A minibinder for a glyoxalase-like protein from Coniochaeta

The target is a glyoxalase/bleomycin resistance-like N-terminal domain-containing protein from Coniochaeta, possibly represented here by a single domain: MASSPASTPSQQVHATPQTAQYHHPPTNSPAFMRISVRDLDRSQAFYSAVFGWRFMQPQPNFPRIFFTGGEVMGGLHLHNHAGIDTDSGDGAEDGTSRQRQTVVNFVLVDDVEETLEKARQNGGRVLVEKFTEGDHTELAEFEFEGVVMGVLRWLKS

The starting design is a minibinder of 90 residues: MITPKELWKKLLGTDIDEEISEEELERRKRFLQYFFPPEVVDALFKIYDIKDAEDAEEKAEKLLEKIKKIVSSPKYKGGNRSFLLSILSQ

Folding the sequences together gives this model.
């Protein structure tokens, strides 16, 4: 029973209960981003400053949950804190057995250069300077304390 | 003693006065339901829904008390009860 034709201008927020449903990402699409970090507080400060992500109250033994404003939620957790080991053969290059990241998430931003500068100012290191791919995207990459992130801006309006 | 606005900020990471689009509210509601029982999440988001109502403060306090009762109940079914108790005991 749609009670629908809500005819008043700002009424959309009031119509949600009847047909409201939690929109789930499509099956087989990414739903949650877990970022393995060296320090929860420094990483939260970094991603808050660079991407504006908003975080739940920190709590012991609970993921450091954040909201991006998009379809994918996320959480920080300490590298190796959960007792899940990476292969012992990964990354013995400089005498450490640190896990190497094999997936890079690209975050949509309004301005690639501005984001890179925020990253630098907050202790990040630019790995790939801004470049254009085809005629549709600007891309770059940076890292913060071992975590690589990409940034992406659409060129098409 | 925690207030309804403080509870909102601790769980959503934003001040309750920050406007959030309908679409984003639905996403945040879905995300919180991964961690907390629907009855708790529903009451929490009603605090946001009524924030501009004539008697918003009184209604929000009743919703907070409802959340406290749910979380404190021996019938609580859901994860992360300790997390909620810690925040609510403020």
């Amino acid at each position: 029973m749609a009670s629908s034709p809500a005819s008043t201008p700002s009424q959309q927020v009031h119509a949600t209960p009847q047909t409201a449903q939690y929109h789930h990402p499509p099956t087989n699409s990414p739903a949650f981003m877990r970022i393995s970090v060296r320090d929860l507080d420094r990483s939260q400060a970094f991603y808050s400053a660079v991407f504006g992500w908003r975080f739940m109250q920190p709590q012991p033994n609970f993921p450091r949950i954040f909201f991006t404003g998009g379809e994918v939620m996320g959480g920080l957790h300490l590298h190796n804190h959960a007792g899940i080991d990476t292969d012992s053969g990964d990354g013995a290059e400089d005498g450490t057995s640190r896990q190497r990241q094999t997936v890079v998430n690209f975050v949509l931003v309004d301005d690639v250069e501005e984001t890179l500068e925020k990253a630098r100012q907050n202790g990040g290191r630019v790995l790939v300077e801004k470049f254009t791919e085809g005629d549709h995207t600007e891309l770059a990459e940076f890292e913060f304390e071992g975590v690589v992130m990409g940034v992406l801006r659409w060129l098409k309006s | 003693m925690i207030t309804p606005k403080e509870l909102w900020k601790k769980l959503l990471g934003t001040d309750i006065d920050e406007e959030i689009s309908e679409e984003e509210l639905e996403r945040r509601k879905r995300f919180l339901q991964y961690f907390f029982p629907p009855e708790v999440v529903d009451a929490l988001f009603k605090i946001y829904d009524i924030k501009d109502a004539e008697d918003a403060e009184e209604k929000a306090e009743k919703l907070l008390e409802k959340i406290k009762k749910i979380v404190s109940s021996p019938k609580y079914k859901g994860g992360n009860r300790s997390f909620l108790l810690s925040i609510l005991s403020q």

The site consists mostly of target loops, with I65, F66 and G74 contributed by strands. It offers a hydrophobic patch that includes F32, M56, F62, I65, F67 and M73, along with polar groups at R54, Q57, Q59 and E71 and a loop running from Q21 to P25. The starting binder lays its second helix across the patch, while its first and fifth helices and nearby loops meet the target around R54 to F62.

All structures and effects on binding described here are computer predictions, not measurements. A script chooses the edits, and each trial is made on and compared with the template, meaning the best design so far.

1. E22D, E26Q and L32E, all in the binder's second helix, together make the design far less likely to bind, by the model. The variant has no reliable placement on the target. In the template, binder E22 has no lasting contact and E26 only grazes target Y22, whereas L32 rests against target M56 and F67. A glutamate there would have to give up water to sit beside nonpolar side chains that cannot compensate its charge. This makes L32E the leading suspect, though the three edits are not separated. None is kept.

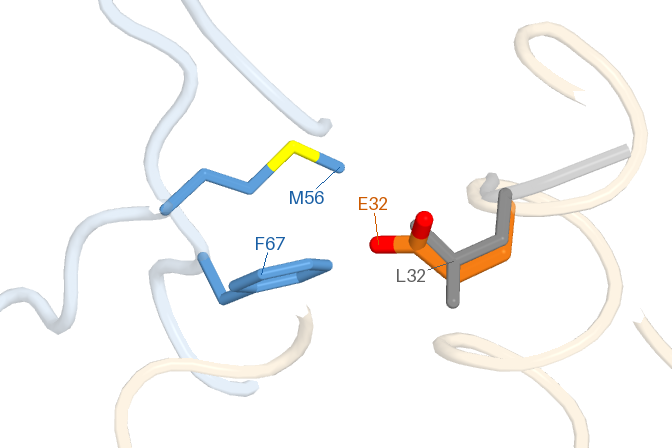
Binder L32E beside target M56 and F67, with the variant laid onto the earlier design's pose; in the close-ups the old side chain is gray, the new one orange and target residues blue. Throughout, dashed lines are the polar contacts of just the one model drawn; only those that persist from model to model count as bonds in the text.

2. With E26R and Q33R in the second helix and I87L in the fifth, the model finds the design more likely to bind. Binder R26 brushes target Y22 as lightly as the glutamate did, R33 gives up the glutamine's contact with Y22, and L87 lies against target Q57 as the isoleucine did. Binder F31 also loses touch with target V72. These contacts do not explain the gain. Leucine generally suits a helix better than isoleucine, and the arginines change the surface charge, but no single edit can take the credit. All three enter the template.

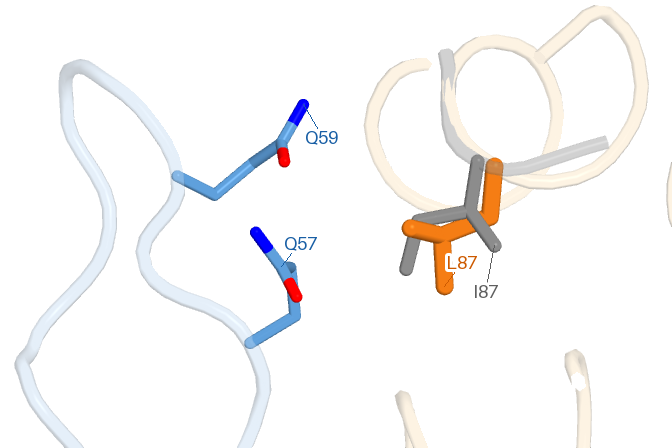
Binder I87L with target Q57 and Q59.

3. P38K, in the binder's third helix, leaves the design about as likely to bind as before, by the model. Neither proline nor lysine holds a contact with the target. The exchange of a rigid ring for a flexible, charged chain happens away from the interface, which fits the neutral result. The template keeps P38.

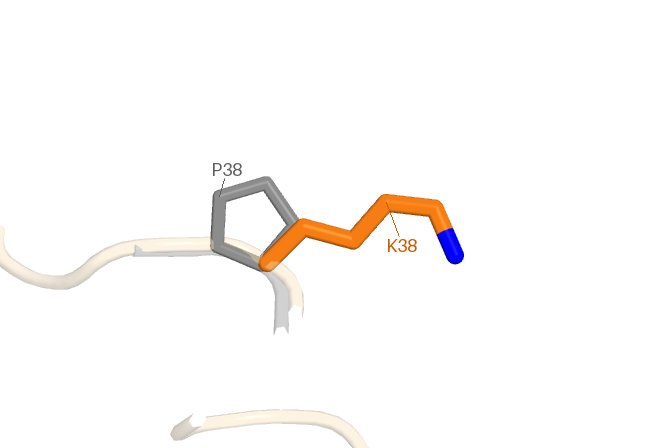
Binder P38K, with the old binder laid onto the new pose and no target residue close enough to be drawn.

4. L12S in the first helix and F83T in the fifth yield a design that is more likely to bind, by the model. Binder position 12 only skims target R54 and F67, whether it holds leucine or serine. At position 83, the phenylalanine touches target M56, Q59 and F62, and the smaller threonine retains Q59 and F62. Meanwhile binder F36 gains contact with target F62, and binder L87 with target Q59. Removing the large ring may let these neighbors settle closer, although L12S could also contribute. Both edits are carried forward.

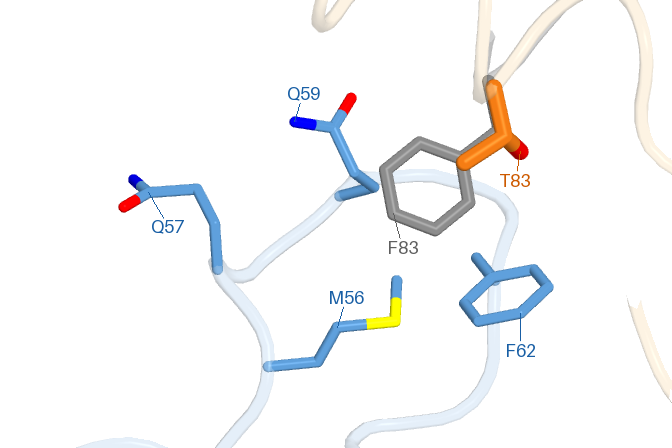
Binder F83T among target M56, Q57, Q59 and F62.

5. E18Q and N80D in binder loops, combined with E24G in the second helix, leave the design much less likely to bind, according to the model. No dependable pose emerges. In the template, binder E18 forms a salt bridge with target R54, E24 lies against target G69, and N80 touches target F62. The edits neutralize the salt bridge's acid, put a flexible glycine into the main contact helix and set a charge next to an aromatic ring. Any of these could cost something, and the trial cannot apportion the loss. The template is unchanged.

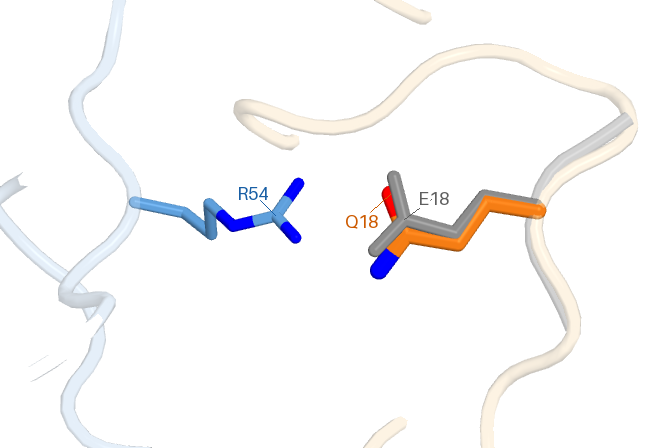
Binder E18Q near target R54, with the variant laid onto the earlier design's pose.

6. P38K, now made on the template carrying S12 and T83, makes the design more likely to bind, by the model. Position 38 still has no steady partner on the target, and the one change in contacts is that binder L87 parts from target Q57. The interface therefore offers no explanation. The difference from trial 3 may reflect an indirect effect that depends on the other edits, or simply variation between predictions. K38 joins the template.

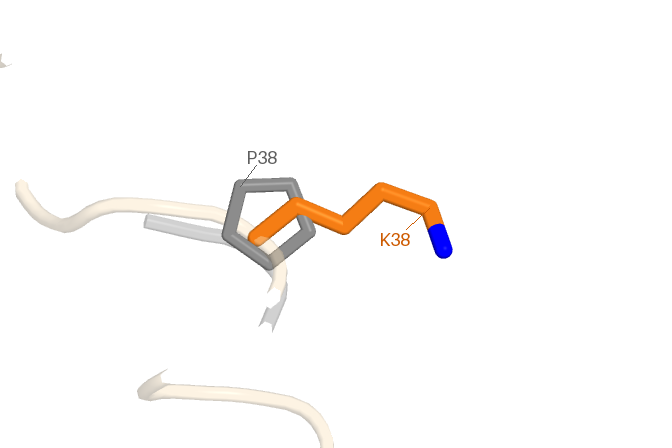
Binder P38K, with no target residue close enough to be drawn.

7. After K10M in the first helix, the model rates the design far less likely to bind. Like the lysine, the binder's methionine lies along target Q57 and keeps a backbone-to-backbone hydrogen bond with it, while binder R30 picks up a contact with target H24. Nothing here accounts for so large a drop. Methionine preserves much of lysine's length but lacks its charged tip, so the charge may matter for solvation or for the binder's own structure. K10 stays.

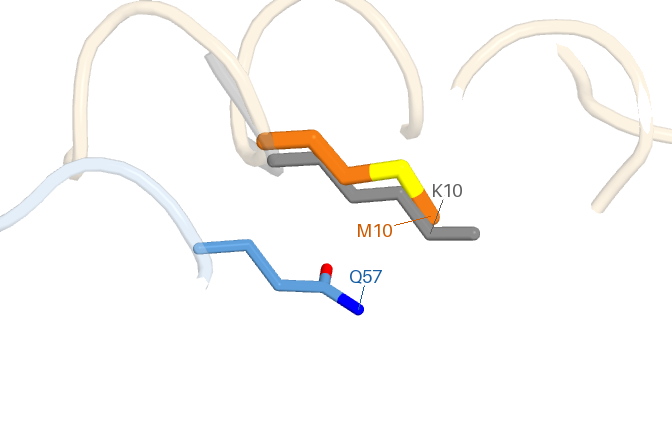
Binder K10M beside target Q57.

8. Y34Q, in the second helix, produces a design far less likely to bind, by the model. The binder's tyrosine lies against target M73, and with glutamine in its place the model can no longer settle on a position for the binder. Aromatic rings pair well with methionine side chains, and a flexible amide is a poor substitute for that flat surface. The ring may also support the binder's own fold. Since this edit stands alone, the loss can be assigned to position 34, and the tyrosine is retained.

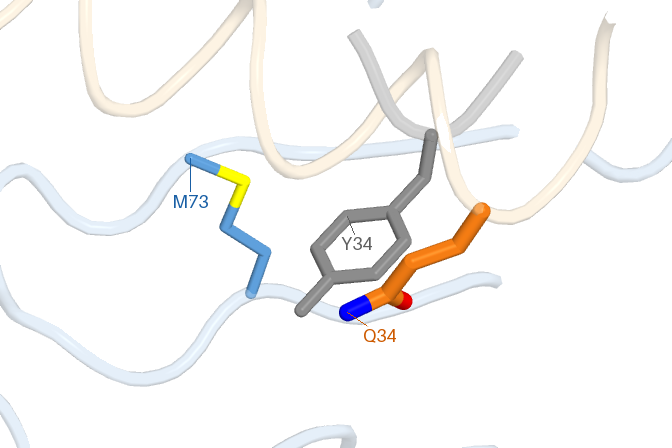
Binder Y34Q beside target M73.

9. K10M and Y34Q are made together, and the design is again much less likely to bind, by the model. The complex has no trustworthy arrangement, so nothing can be said about what becomes of the contacts of binder K10 with target Q57 and of binder Y34 with target M73. Each edit is predicted to be costly alone, and neither compensates for the other. Both are discarded.

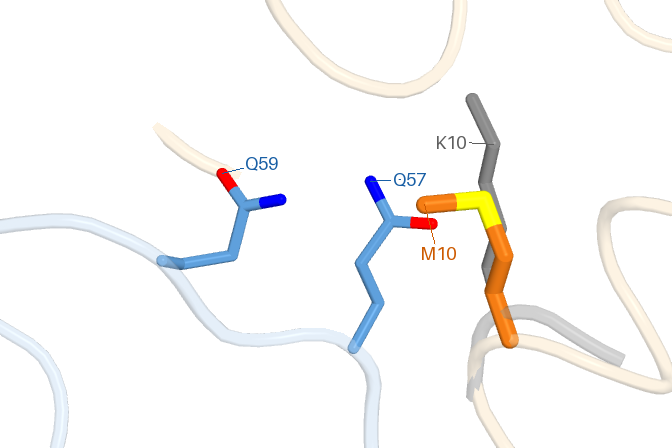
Binder K10M near target Q57 and Q59, with the variant laid onto the earlier design's pose.

10. By the model, S82G in the fifth helix makes the design far less likely to bind. Neither serine nor glycine holds a target contact, yet the interface shifts elsewhere. Binder L11 leaves target M56, and binder F31 leaves target F32 and I65, while binder R30 and F35 gain target H24 and M73 respectively. Glycine tends to destabilize helices, and a looser fifth helix could plausibly alter how the whole binder sits on the hydrophobic patch. The template keeps S82.

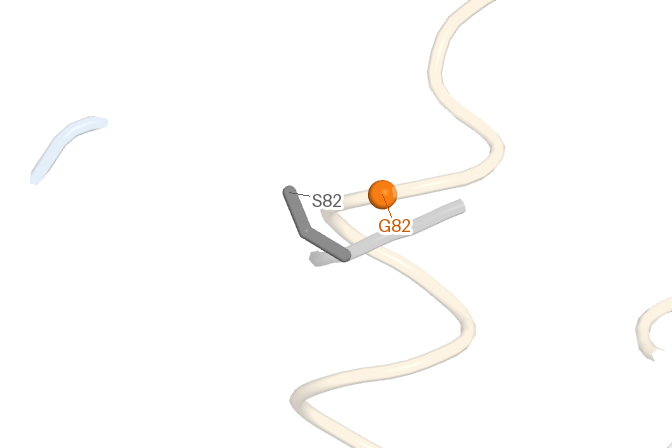
Binder S82G, with no target residue close enough to be drawn.

11. T83L, at the next position along that helix, gives a design that the model considers far less likely to bind. The binder's leucine touches target Q59 and F62, just as threonine does. Farther off, binder L11 loses target M56 and binder F31 loses target F32 and I65, while binder R30 gains target H24. Taken with the replacement of phenylalanine in trial 4, this suggests that position 83 suits a small, partly polar side chain better than a larger hydrophobic one. T83 remains.

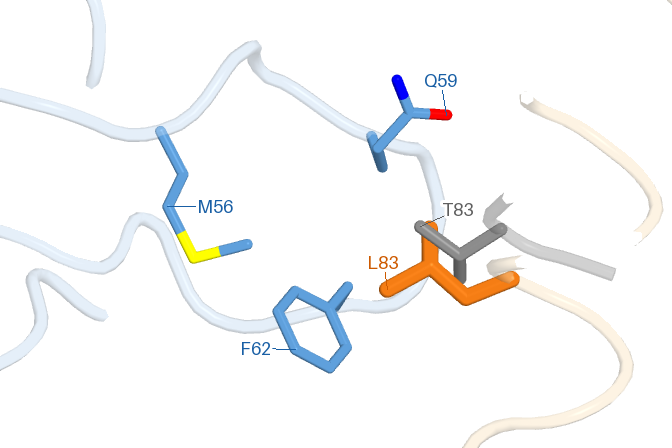
Binder T83L with target M56, Q59 and F62.

12. With L11F in the first helix, the design is more likely to bind, by the model. Both leucine and phenylalanine rest on target M56, but the ring offers a broader surface to the methionine's polarizable sulfur. Binder F35 also gains contact with target F32, which suggests a slightly closer fit over the patch. Here the gain belongs to a single edit, and F11 becomes part of the template.

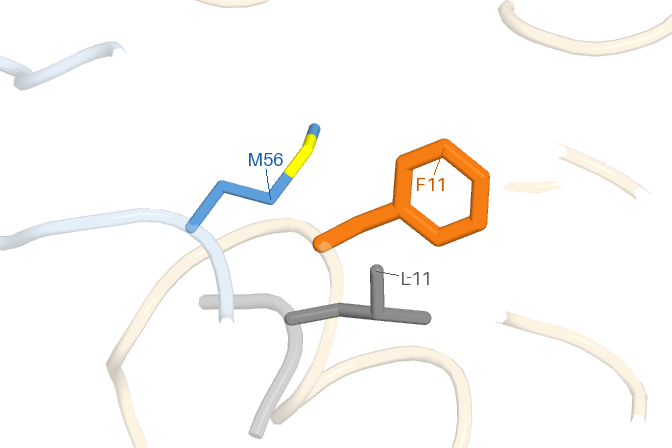
Binder L11F beside target M56.

13. F11I and G13M, at the first helix and the loop after it, make the design much less likely to bind, by the model. Binder I11 scarcely reaches target M56. Binder G13 makes a backbone hydrogen bond to target R54, which M13 exchanges for side-chain contacts with target R54, F55, M56, I65 and F67. Binder K10 loses its backbone pairing with target Q57, though it gains a different hydrogen bond to that residue. Binder E24 and F31 part from target G69 and G74 respectively, and binder R28 comes near the like charge of target R54. The methionine seems to win its contacts by displacing a well-fitted backbone, but F11I may share the blame. Neither edit is kept.

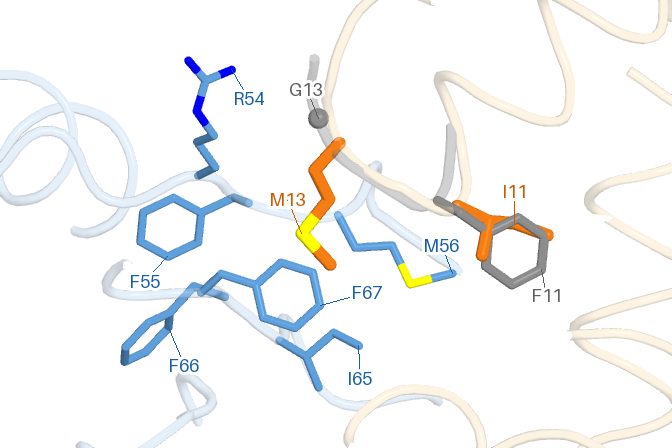
Binder G13M and F11I with target R54, F55, M56, I65, F66 and F67.

14. T83L is made on the template that now carries F11, and the model once more finds the design far less likely to bind. Binder L83 keeps the threonine's contacts with target Q59 and F62, and this time nothing changes elsewhere. The contacts do not explain the loss, and the shifts seen in trial 11 are evidently not required for it. The preference for threonine over leucine nevertheless holds in both backgrounds, so T83 stays.

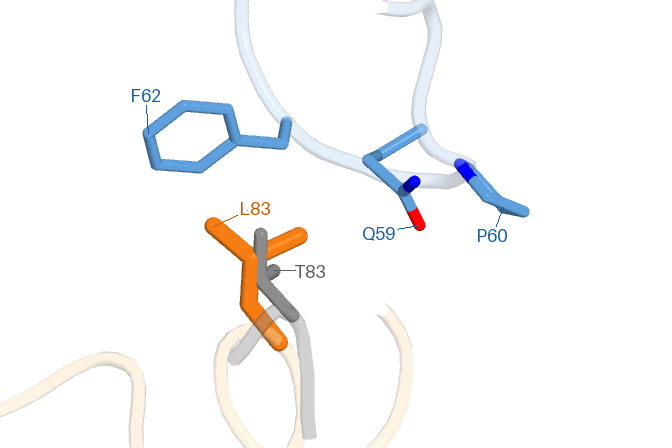
Binder T83L with target Q59, P60 and F62.

15. E18D, in the loop after the first helix, leaves the design roughly as likely to bind, by the model. Aspartate retains the negative charge but is one carbon shorter, and the binder's salt bridge to target R54 disappears. The bridge thus seems to contribute little, as is common for ion pairs exposed to water. Its loss alone is an unlikely explanation for trial 5, although the edit there also removes the charge. The template keeps E18.

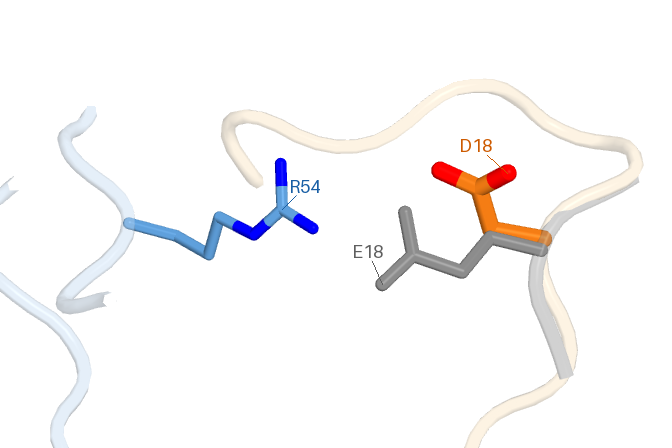
Binder E18D near target R54.

16. F11I, paired with R28W in the second helix, makes the design less likely to bind, by the model. Binder I11 still touches target M56. Binder R28 lies against target F67 and M73, whereas the tryptophan keeps only F67. Binder F31 loses target G74, and binder F35 trades target F32 for P63. The departure from F32 reverses the change seen with L11F, consistent with a preference for the ring at position 11. The rigid indole may also follow the surface less well than arginine's flexible chain, but the two effects are not isolated. Both edits are dropped.

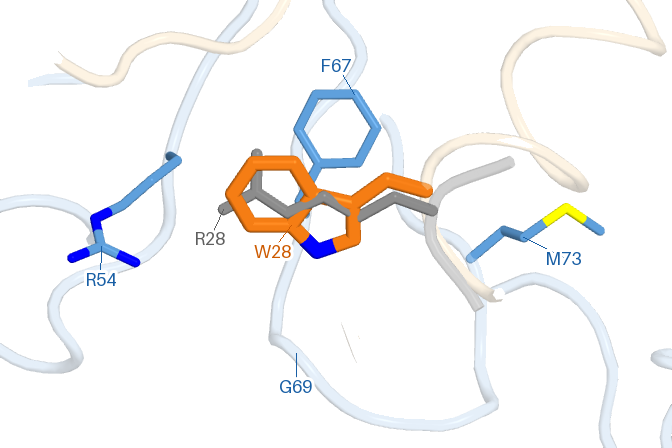
Binder R28W with target R54, F67, G69 and M73.

The best design is the template from trial 12, carrying L11F, L12S, E26R, Q33R, P38K, F83T and I87L. It has a confidently predicted interface and is far more likely to bind than the starting design, by the model.

Its sequence is: MITPKELWKKFSGTDIDEEISEEELRRRKRFLRYFFPKEVVDALFKIYDIKDAEDAEEKAEKLLEKIKKIVSSPKYKGGNRSTLLSLLSQ

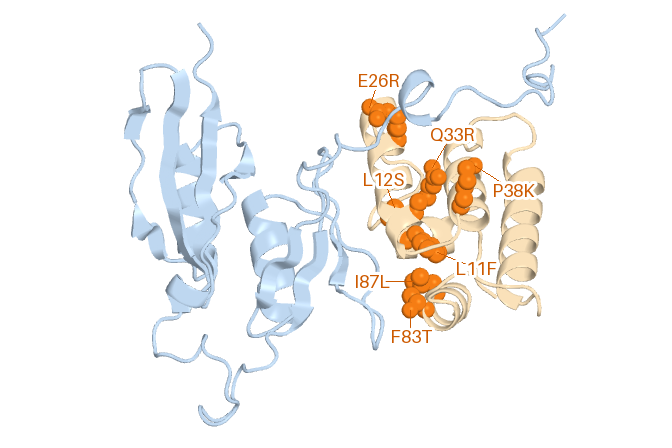
The whole final complex, with the target pale blue, the binder pale orange and the side chains that differ from the start shown as orange spheres.

The predictions favor a binder that covers this target's hydrophobic patch with aromatic and aliphatic side chains. Binder F31 spans target F32, I65, F67, M73 and G74, supported by L32 on target F67, F35 on target F32, F62 and I65, and F36 on target M56 and F62. Phenylalanine is favored over leucine at binder position 11, against target M56. Tyrosine is strongly favored over glutamine at position 34, even though it is not among the steady contacts of the final complex.

Around the patch, the favored design uses polar groups and backbone hydrogen bonds. Binder K10 pairs with target Q57, and G13 with target R54. Binder R27 and R30 form salt bridges with target E71, and they and R26 hydrogen-bond to the target's loop backbones, while binder R28 lies along target F67 and M73. Near target Q59 and F62, the small threonine is preferred at binder position 83, with S86 and L87 also meeting Q59. The salt bridge from binder E18 appears dispensable.

The predictions argue most directly against methionine at binder position 10, glutamine at 34, glycine at 82 and leucine at 83. On the weaker evidence of combined edits, they also disfavor an acid at position 32 or 80, glycine at 24, isoleucine at 11 and a bulky side chain at 13 or 28.